The target was a DUF190 domain-containing protein from Actinomycetes.

Target sequence: MPSASRGLKLTIFARDDDVWNHRPLYYEIVRRARESGLSRALVLRGIEGYGADGIVHTSRLLSLSHSLPLAVVIVDTEDRIRRFVPQLSELVEEGMATLEEVEIITYAPAPG

Starting minibinder: SEEELLQRLLALGMSEEFAEFVVRMFRKNPGEKGAKYLAALENFNKAYLAAGGDPEDLEAVYDAFEAYAKEVEANQ

Predicted complex (target, then binder):
Amino acid sequence: MPSASRGLKLTIFARDDDVWNHRPLYYEIVRRARESGLSRALVLRGIEGYGADGIVHTSRLLSLSHSLPLAVVIVDTEDRIRRFVPQLSELVEEGMATLEEVEIITYAPAPG
Amino acid sequence: SEEELLQRLLALGMSEEFAEFVVRMFRKNPGEKGAKYLAALENFNKAYLAAGGDPEDLEAVYDAFEAYAKEVEANQ
């Protein structure tokens, strides 16, 4: 039986070469999310994009930079997401994250 | 090329994910800075494996590299 609940989708914009404490920033974000008990996190790597500096980053041969954009996406209950957001202040010194209201539909495996 | 670098790092016993991290850091720091960074990572990797470290335990690798890097910085 599928269940439905309200939640938040947190999207954190970063670069694949952002580093925090000698490891990839995206790795540390996921690690902290997991240790905070968030139910899921994933990293989406962009093939092209730009940020506040206006410089386009791409994986194409004509790229002037390989600092590829990525997004870390985390979906959970509002309480868990909002408790996690302050931890990002240490990790993301300058940047952007977004919050979106979502309906979470959970599919259970057949009893068996 | 970056593919050649990646294959060299894998041949040194790095995991795919750690090797890709090294390639990205080398790409970000071209020239002499990148060469020094790459040499430091290769030295770290040799010591880590010699101490019996598991290259597939990414958290252990990153924790050990953090400690190594801080030790190197403290001696400068």

No experiment stands behind the structures or binding outcomes described here; all are computed predictions.

Following E59→W/E66→N in the starting binder, the complex showed impaired predicted binding. Binder E59 had formed a salt bridge with target R34, while binder E66 had paired with target R23 and hydrogen-bonded to target N21. The mutant could not be placed reliably on the target. Removing acids that faced arginines was a likely cause, though the two replacements could not be judged separately. The starting design remained the current lead.

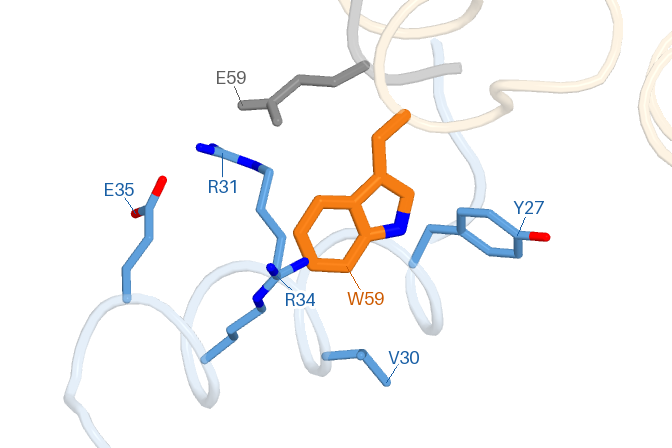
E59→W near target Y27, R31, R34 and E35, with the old side chain in gray, the new one in orange and target residues in blue. In every panel, a dashed line is a polar contact in that particular model; the text counts only contacts that most of the models share.

With E73→A in place, the binder was expected to bind far worse. E73, in binder helix 4, had only grazed target H22, yet the mutant had no dependable binding geometry. So faint a contact did not explain so large a loss.

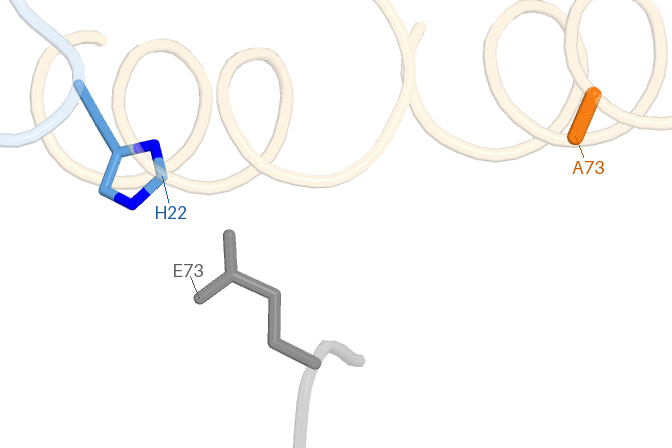
E73→A near target H22, with the mutant laid onto the earlier design's pose.

With E2→F/R24→E, the modelled grip on the target was far worse, and the binder's placement became uncertain. Binder E2 had made no lasting contact, whereas binder R24 had hydrogen-bonded to the target's D16 backbone and to its Y26. An acid at position 24 may have been repelled by target D16, although a contribution from F2 could not be excluded.

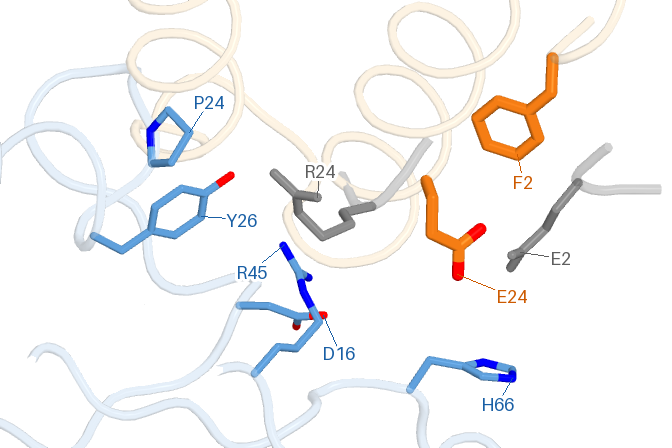
E2→F/R24→E laid onto the earlier design's pose, with target D16, Y26, R45 and H66.

Against the target, the E59→D mutant was predicted to perform better than the current lead. The shorter acid kept the salt bridge to target R34 and the backbone hydrogen bond to target Y27, and added another hydrogen bond to that tyrosine. It also no longer sat close to the like charge of target E35. Aspartate apparently held the same charge in a more suitable place, and this mutant became the current lead.

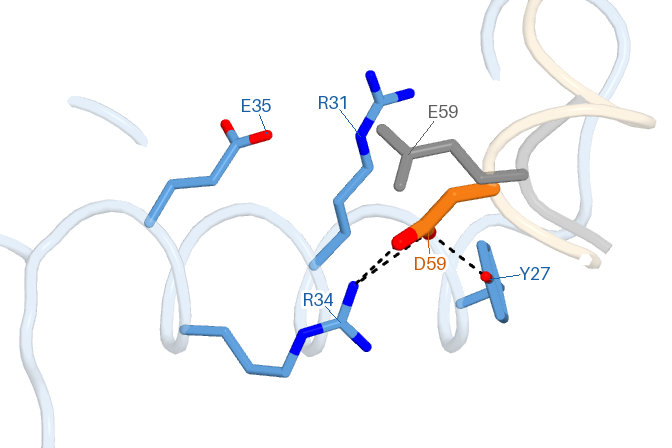
E59→D with target Y27, R31, R34 and E35.

The E66→D form of the binder was computed to grip about as tightly as the current lead. Aspartate preserved the salt bridge to target R23 and still rested against target N21, while its hydrogen bond moved from N21 to the neighboring H22. This looked like an even trade, and the replacement was not kept.

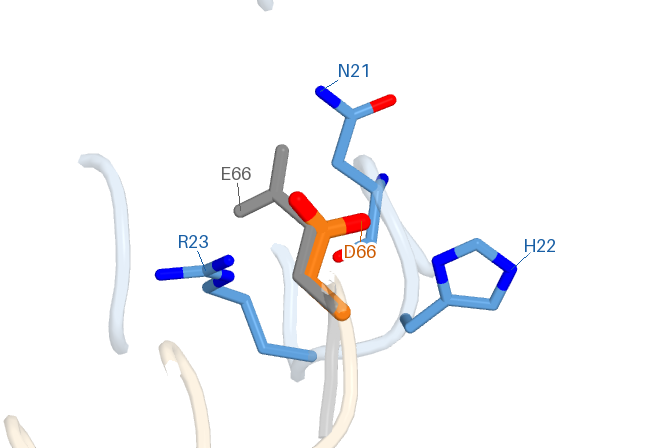
E66→D with target N21, H22 and R23.

Following R24→Y, predicted binding was impaired. The arginine, in binder helix 2, had hydrogen-bonded to target Y26 and the backbone of target D16, despite lying near the positive charge of target R45. Tyrosine still lay against target D16 and D17, but bonded to D16 and R45 instead. A positive charge beside those aspartates, together with the original bonds, was probably worth more than relief from R45.

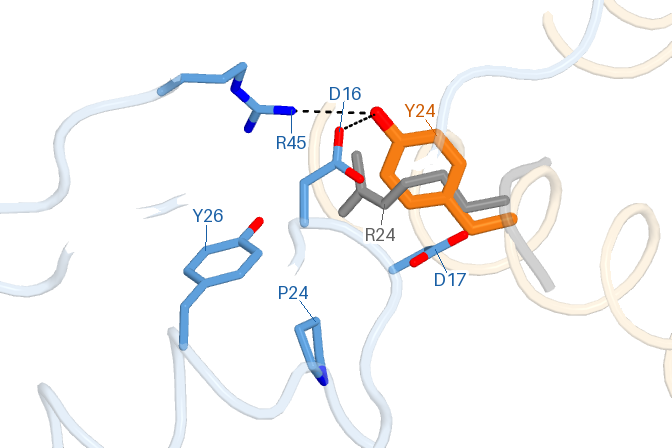
R24→Y with target D16, D17, Y26 and R45.

With E17→K in place, the binder was expected to bind worse. Binder E17 had hydrogen-bonded to target Y26, whereas lysine found no steady partner. Binder R24 also lost its bond to Y26, and a new one from binder R27 to the backbone of target S65 evidently did not compensate. The glutamate may have both accepted a bond from the tyrosine and helped to position R24.

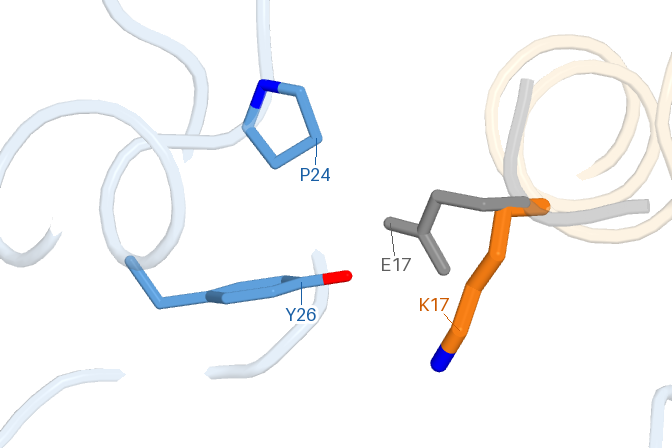
E17→K with target P24 and Y26.

With Y62→W/E66→D, the binder's modelled grip was about the same. Tryptophan covered target R23, P24 and Y27 as tyrosine had, and binder D66 kept the R23 salt bridge while giving up target N21 and hydrogen-bonding to target H22. Binder M25, R27 and K70 picked up contacts with target D17, S65 and H22, respectively, without a net benefit. The current lead stood.

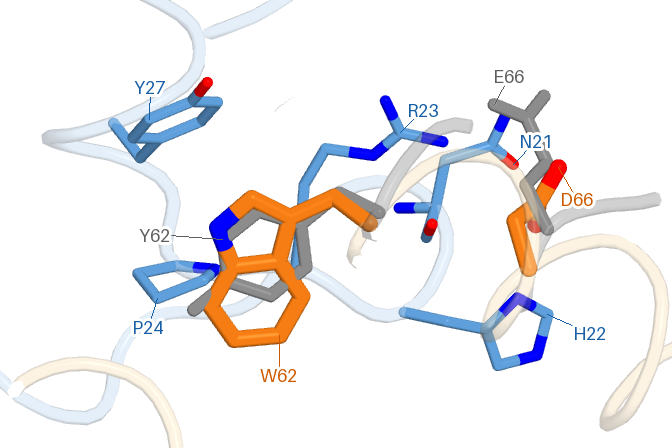
Y62→W/E66→D with target N21, H22, R23, P24 and Y27.

Against the target, the E66→D/A69→M mutant outperformed the current lead in the predictions. Binder D66 again hydrogen-bonded to target H22 and paired with target R23, and methionine took over the alanine's contact with H22. Further along helix 4, binder D59 gained packing and a salt bridge with target R31. Since E66→D alone had been neutral, the gain pointed to M69, whose long, flexible side chain could plausibly cover more of the histidine ring. Both replacements were carried forward.

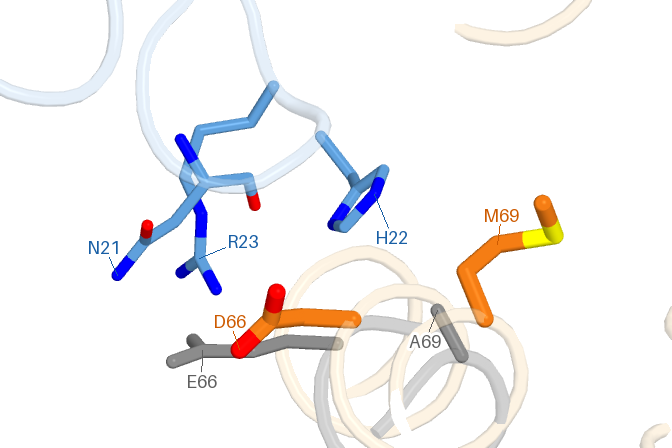
E66→D/A69→M with target N21, H22 and R23.

The F26→V form was predicted to hold the target about as tightly as the current lead. Neither side chain at this position in binder helix 2 made lasting contact with the target. Binder D59 and D63 lost their salt bridges to target R31, which suggested that those bridges were not decisive on their own. The replacement was set aside.

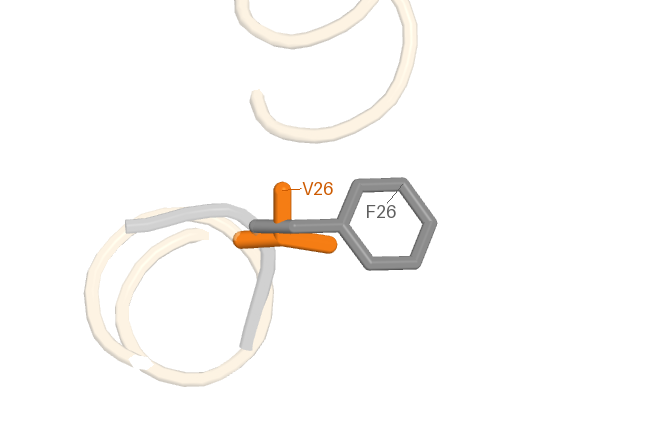
F26→V, with no target residue close enough to be drawn.

Following D63→E/D66→Q, the complex showed severely impaired computed binding. Binder D63 had bridged target R23 and R31, but glutamate paired only with R23, and binder D59 lost hold of R31 as well. Glutamine at binder position 66 hydrogen-bonded to target N21 and R23, giving up the salt bridge to R23 and the bond to target H22. Weaker charge pairing along helix 4 was a reasonable explanation, with each replacement's share unresolved.

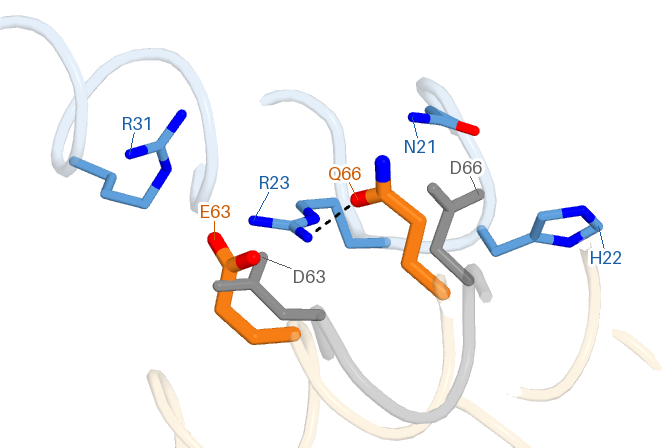
D63→E/D66→Q with target N21, H22, R23 and R31.

With F21→E/Y62→D in place, the binder was expected to bind far worse. Both aromatic rings had rested on target R23 and P24, with binder F21 also reaching target H22 and binder Y62 reaching target Y27. No trustworthy complex emerged for the mutant. The pair probably formed the nonpolar center of the interface, where carboxylates would be costly to bury even beside an arginine.

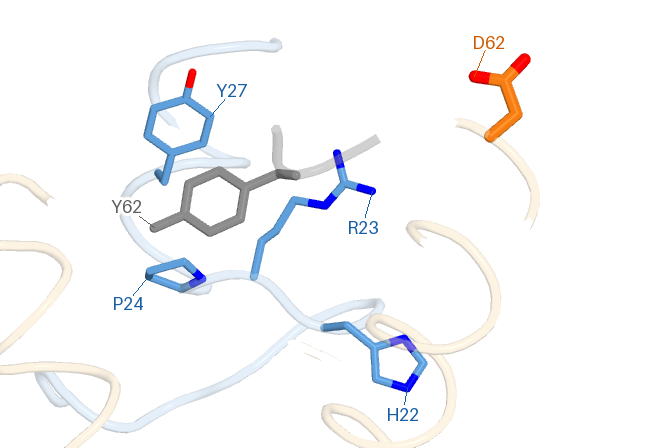
Y62→D laid onto the earlier design's pose, with target H22, R23, P24 and Y27.

With E42→K, the predicted grip was about the same. Neither glutamate nor lysine at this site in binder helix 3 engaged the target, which presumably explained why a charge reversal mattered so little. The current lead was retained.

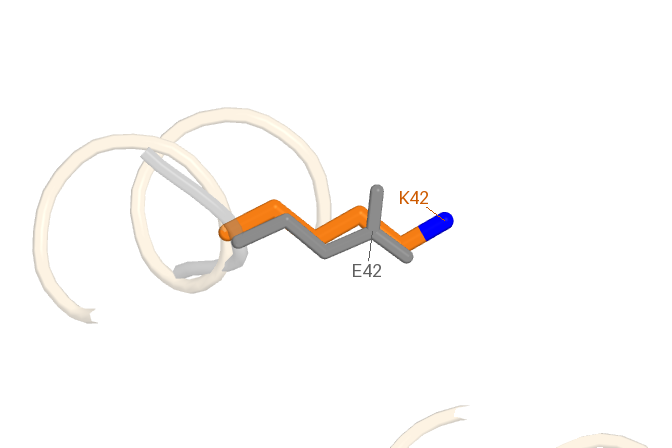
E42→K, with no target residue near enough to be shown.

Against the target, the L58→F mutant was computed to perform worse than the current lead. Phenylalanine leaned on target Y27 just as leucine had, but the adjacent binder D59 lost its salt bridge to target R31. That loss had been tolerated with F26→V, so it was an incomplete explanation. The larger, stiffer ring may simply have fitted less well against Y27.

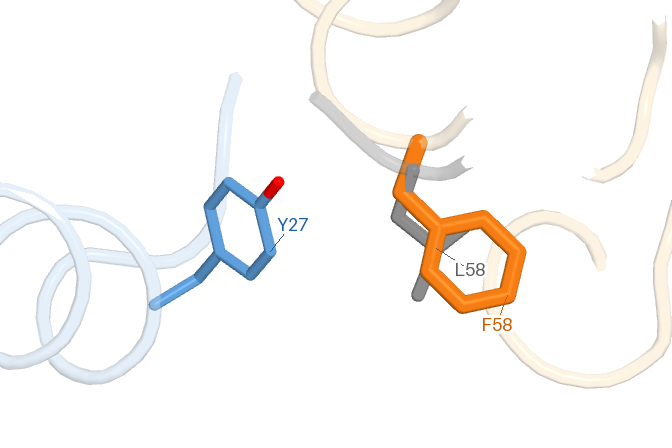
L58→F with target Y27.

The D66→T form gripped the target less tightly in the predictions. Threonine hydrogen-bonded to target R23 and the backbone of target N21, but lacked the aspartate's salt bridge to R23 and its bond to target H22. This single replacement suggested that binder position 66 needed a negative charge. That reading also fitted the equivalence of glutamate and aspartate, and the losses in the double mutants carrying asparagine or glutamine there.

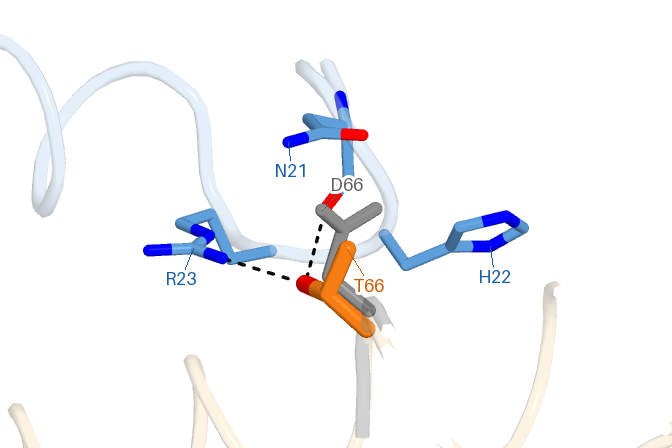
D66→T with target N21, H22 and R23.

Following L41→A, the complex showed improved predicted binding. Neither residue at this position in binder helix 3 had a steady contact with the target, but binder F21 gained packing against target V19. A smaller side chain may have let the binder's helices settle differently, although the contacts offered no direct explanation. This mutant became the current lead.

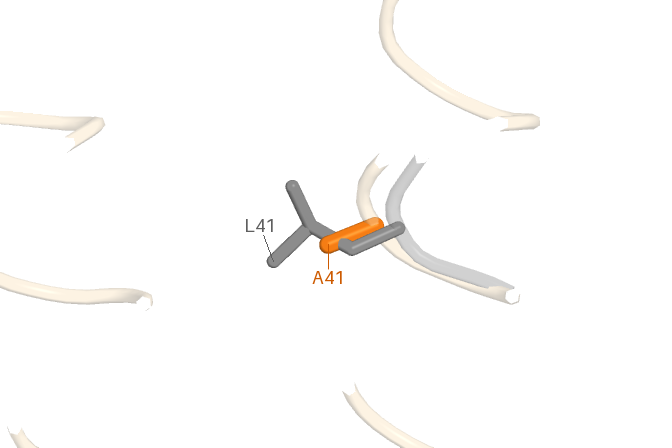
L41→A, with the old binder laid onto the new pose and no target residue close enough to be drawn.

With E3→H in place, the binder was expected to bind about as well as before. E3, in binder helix 1, had lain against target L64, and histidine did not maintain that contact. This peripheral contact seemed to contribute little, and the replacement was not adopted.

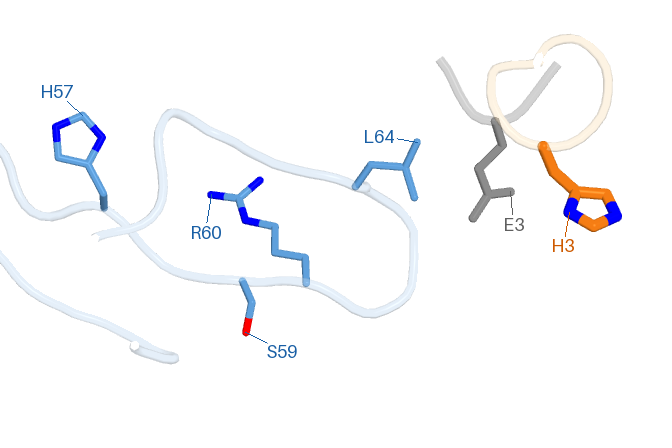
E3→H with target H57, S59, R60 and L64.

With Y62→W alone, the modelled grip was about the same as that of the current lead. Tryptophan kept the packing against target R23, P24 and Y27, although the backbone hydrogen bond to R23 disappeared, as did the bond from binder E17 to target Y26. Either large aromatic ring appeared to serve. The result also hinted that E17→K had suffered from more than the loss of E17's own bond. Tyrosine was retained.

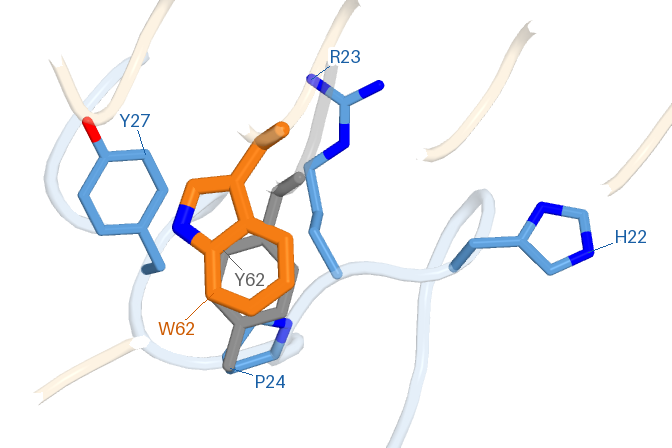
Y62→W with target H22, R23, P24 and Y27.

The best design overall carried L41→A/E59→D/E66→D/A69→M. It was predicted to bind far better than the starting design, with a confidently modelled interface.

Final sequence: SEEELLQRLLALGMSEEFAEFVVRMFRKNPGEKGAKYLAAAENFNKAYLAAGGDPEDLDAVYDAFDAYMKEVEANQ

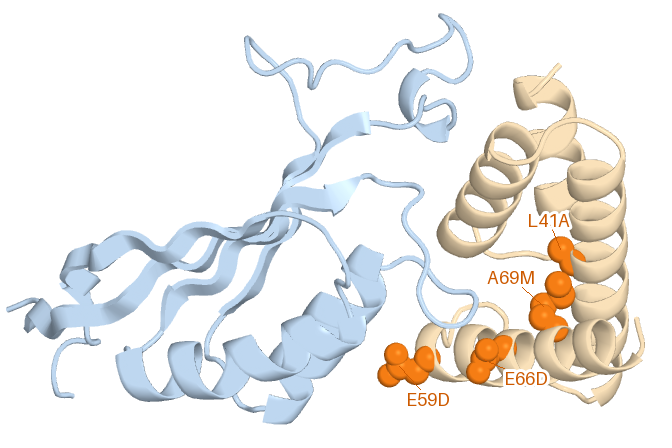
The whole final complex, with the target in pale blue, the binder in pale orange and the side chains that differ from the start as orange spheres.

Taken together, the predictions favored a binder whose helix 4 presented acids at positions 59, 63 and 66 to target R23, R31 and R34. Aspartate was preferred to glutamate at 59, either acid served at 66, and aspartate was retained at 63. Beside these charges, the favored design placed aromatic rings at binder positions 21 and 62 over target R23 and P24, with tyrosine or tryptophan acceptable at 62. It also set binder L58 against target Y27 and binder M69 against target H22. On helix 2, the predictions favored binder R24 facing target D16 and Y26, with binder E17 also meeting Y26. Alanine at binder position 41 and glutamate at 73 were preferred for reasons the contacts left unclear.

The changes to avoid in the binder, by the same predictions, were a neutral side chain at 66, acids in place of the aromatic pair, phenylalanine at 58, lysine at 17, alanine at 73 and loss of the arginine at 24.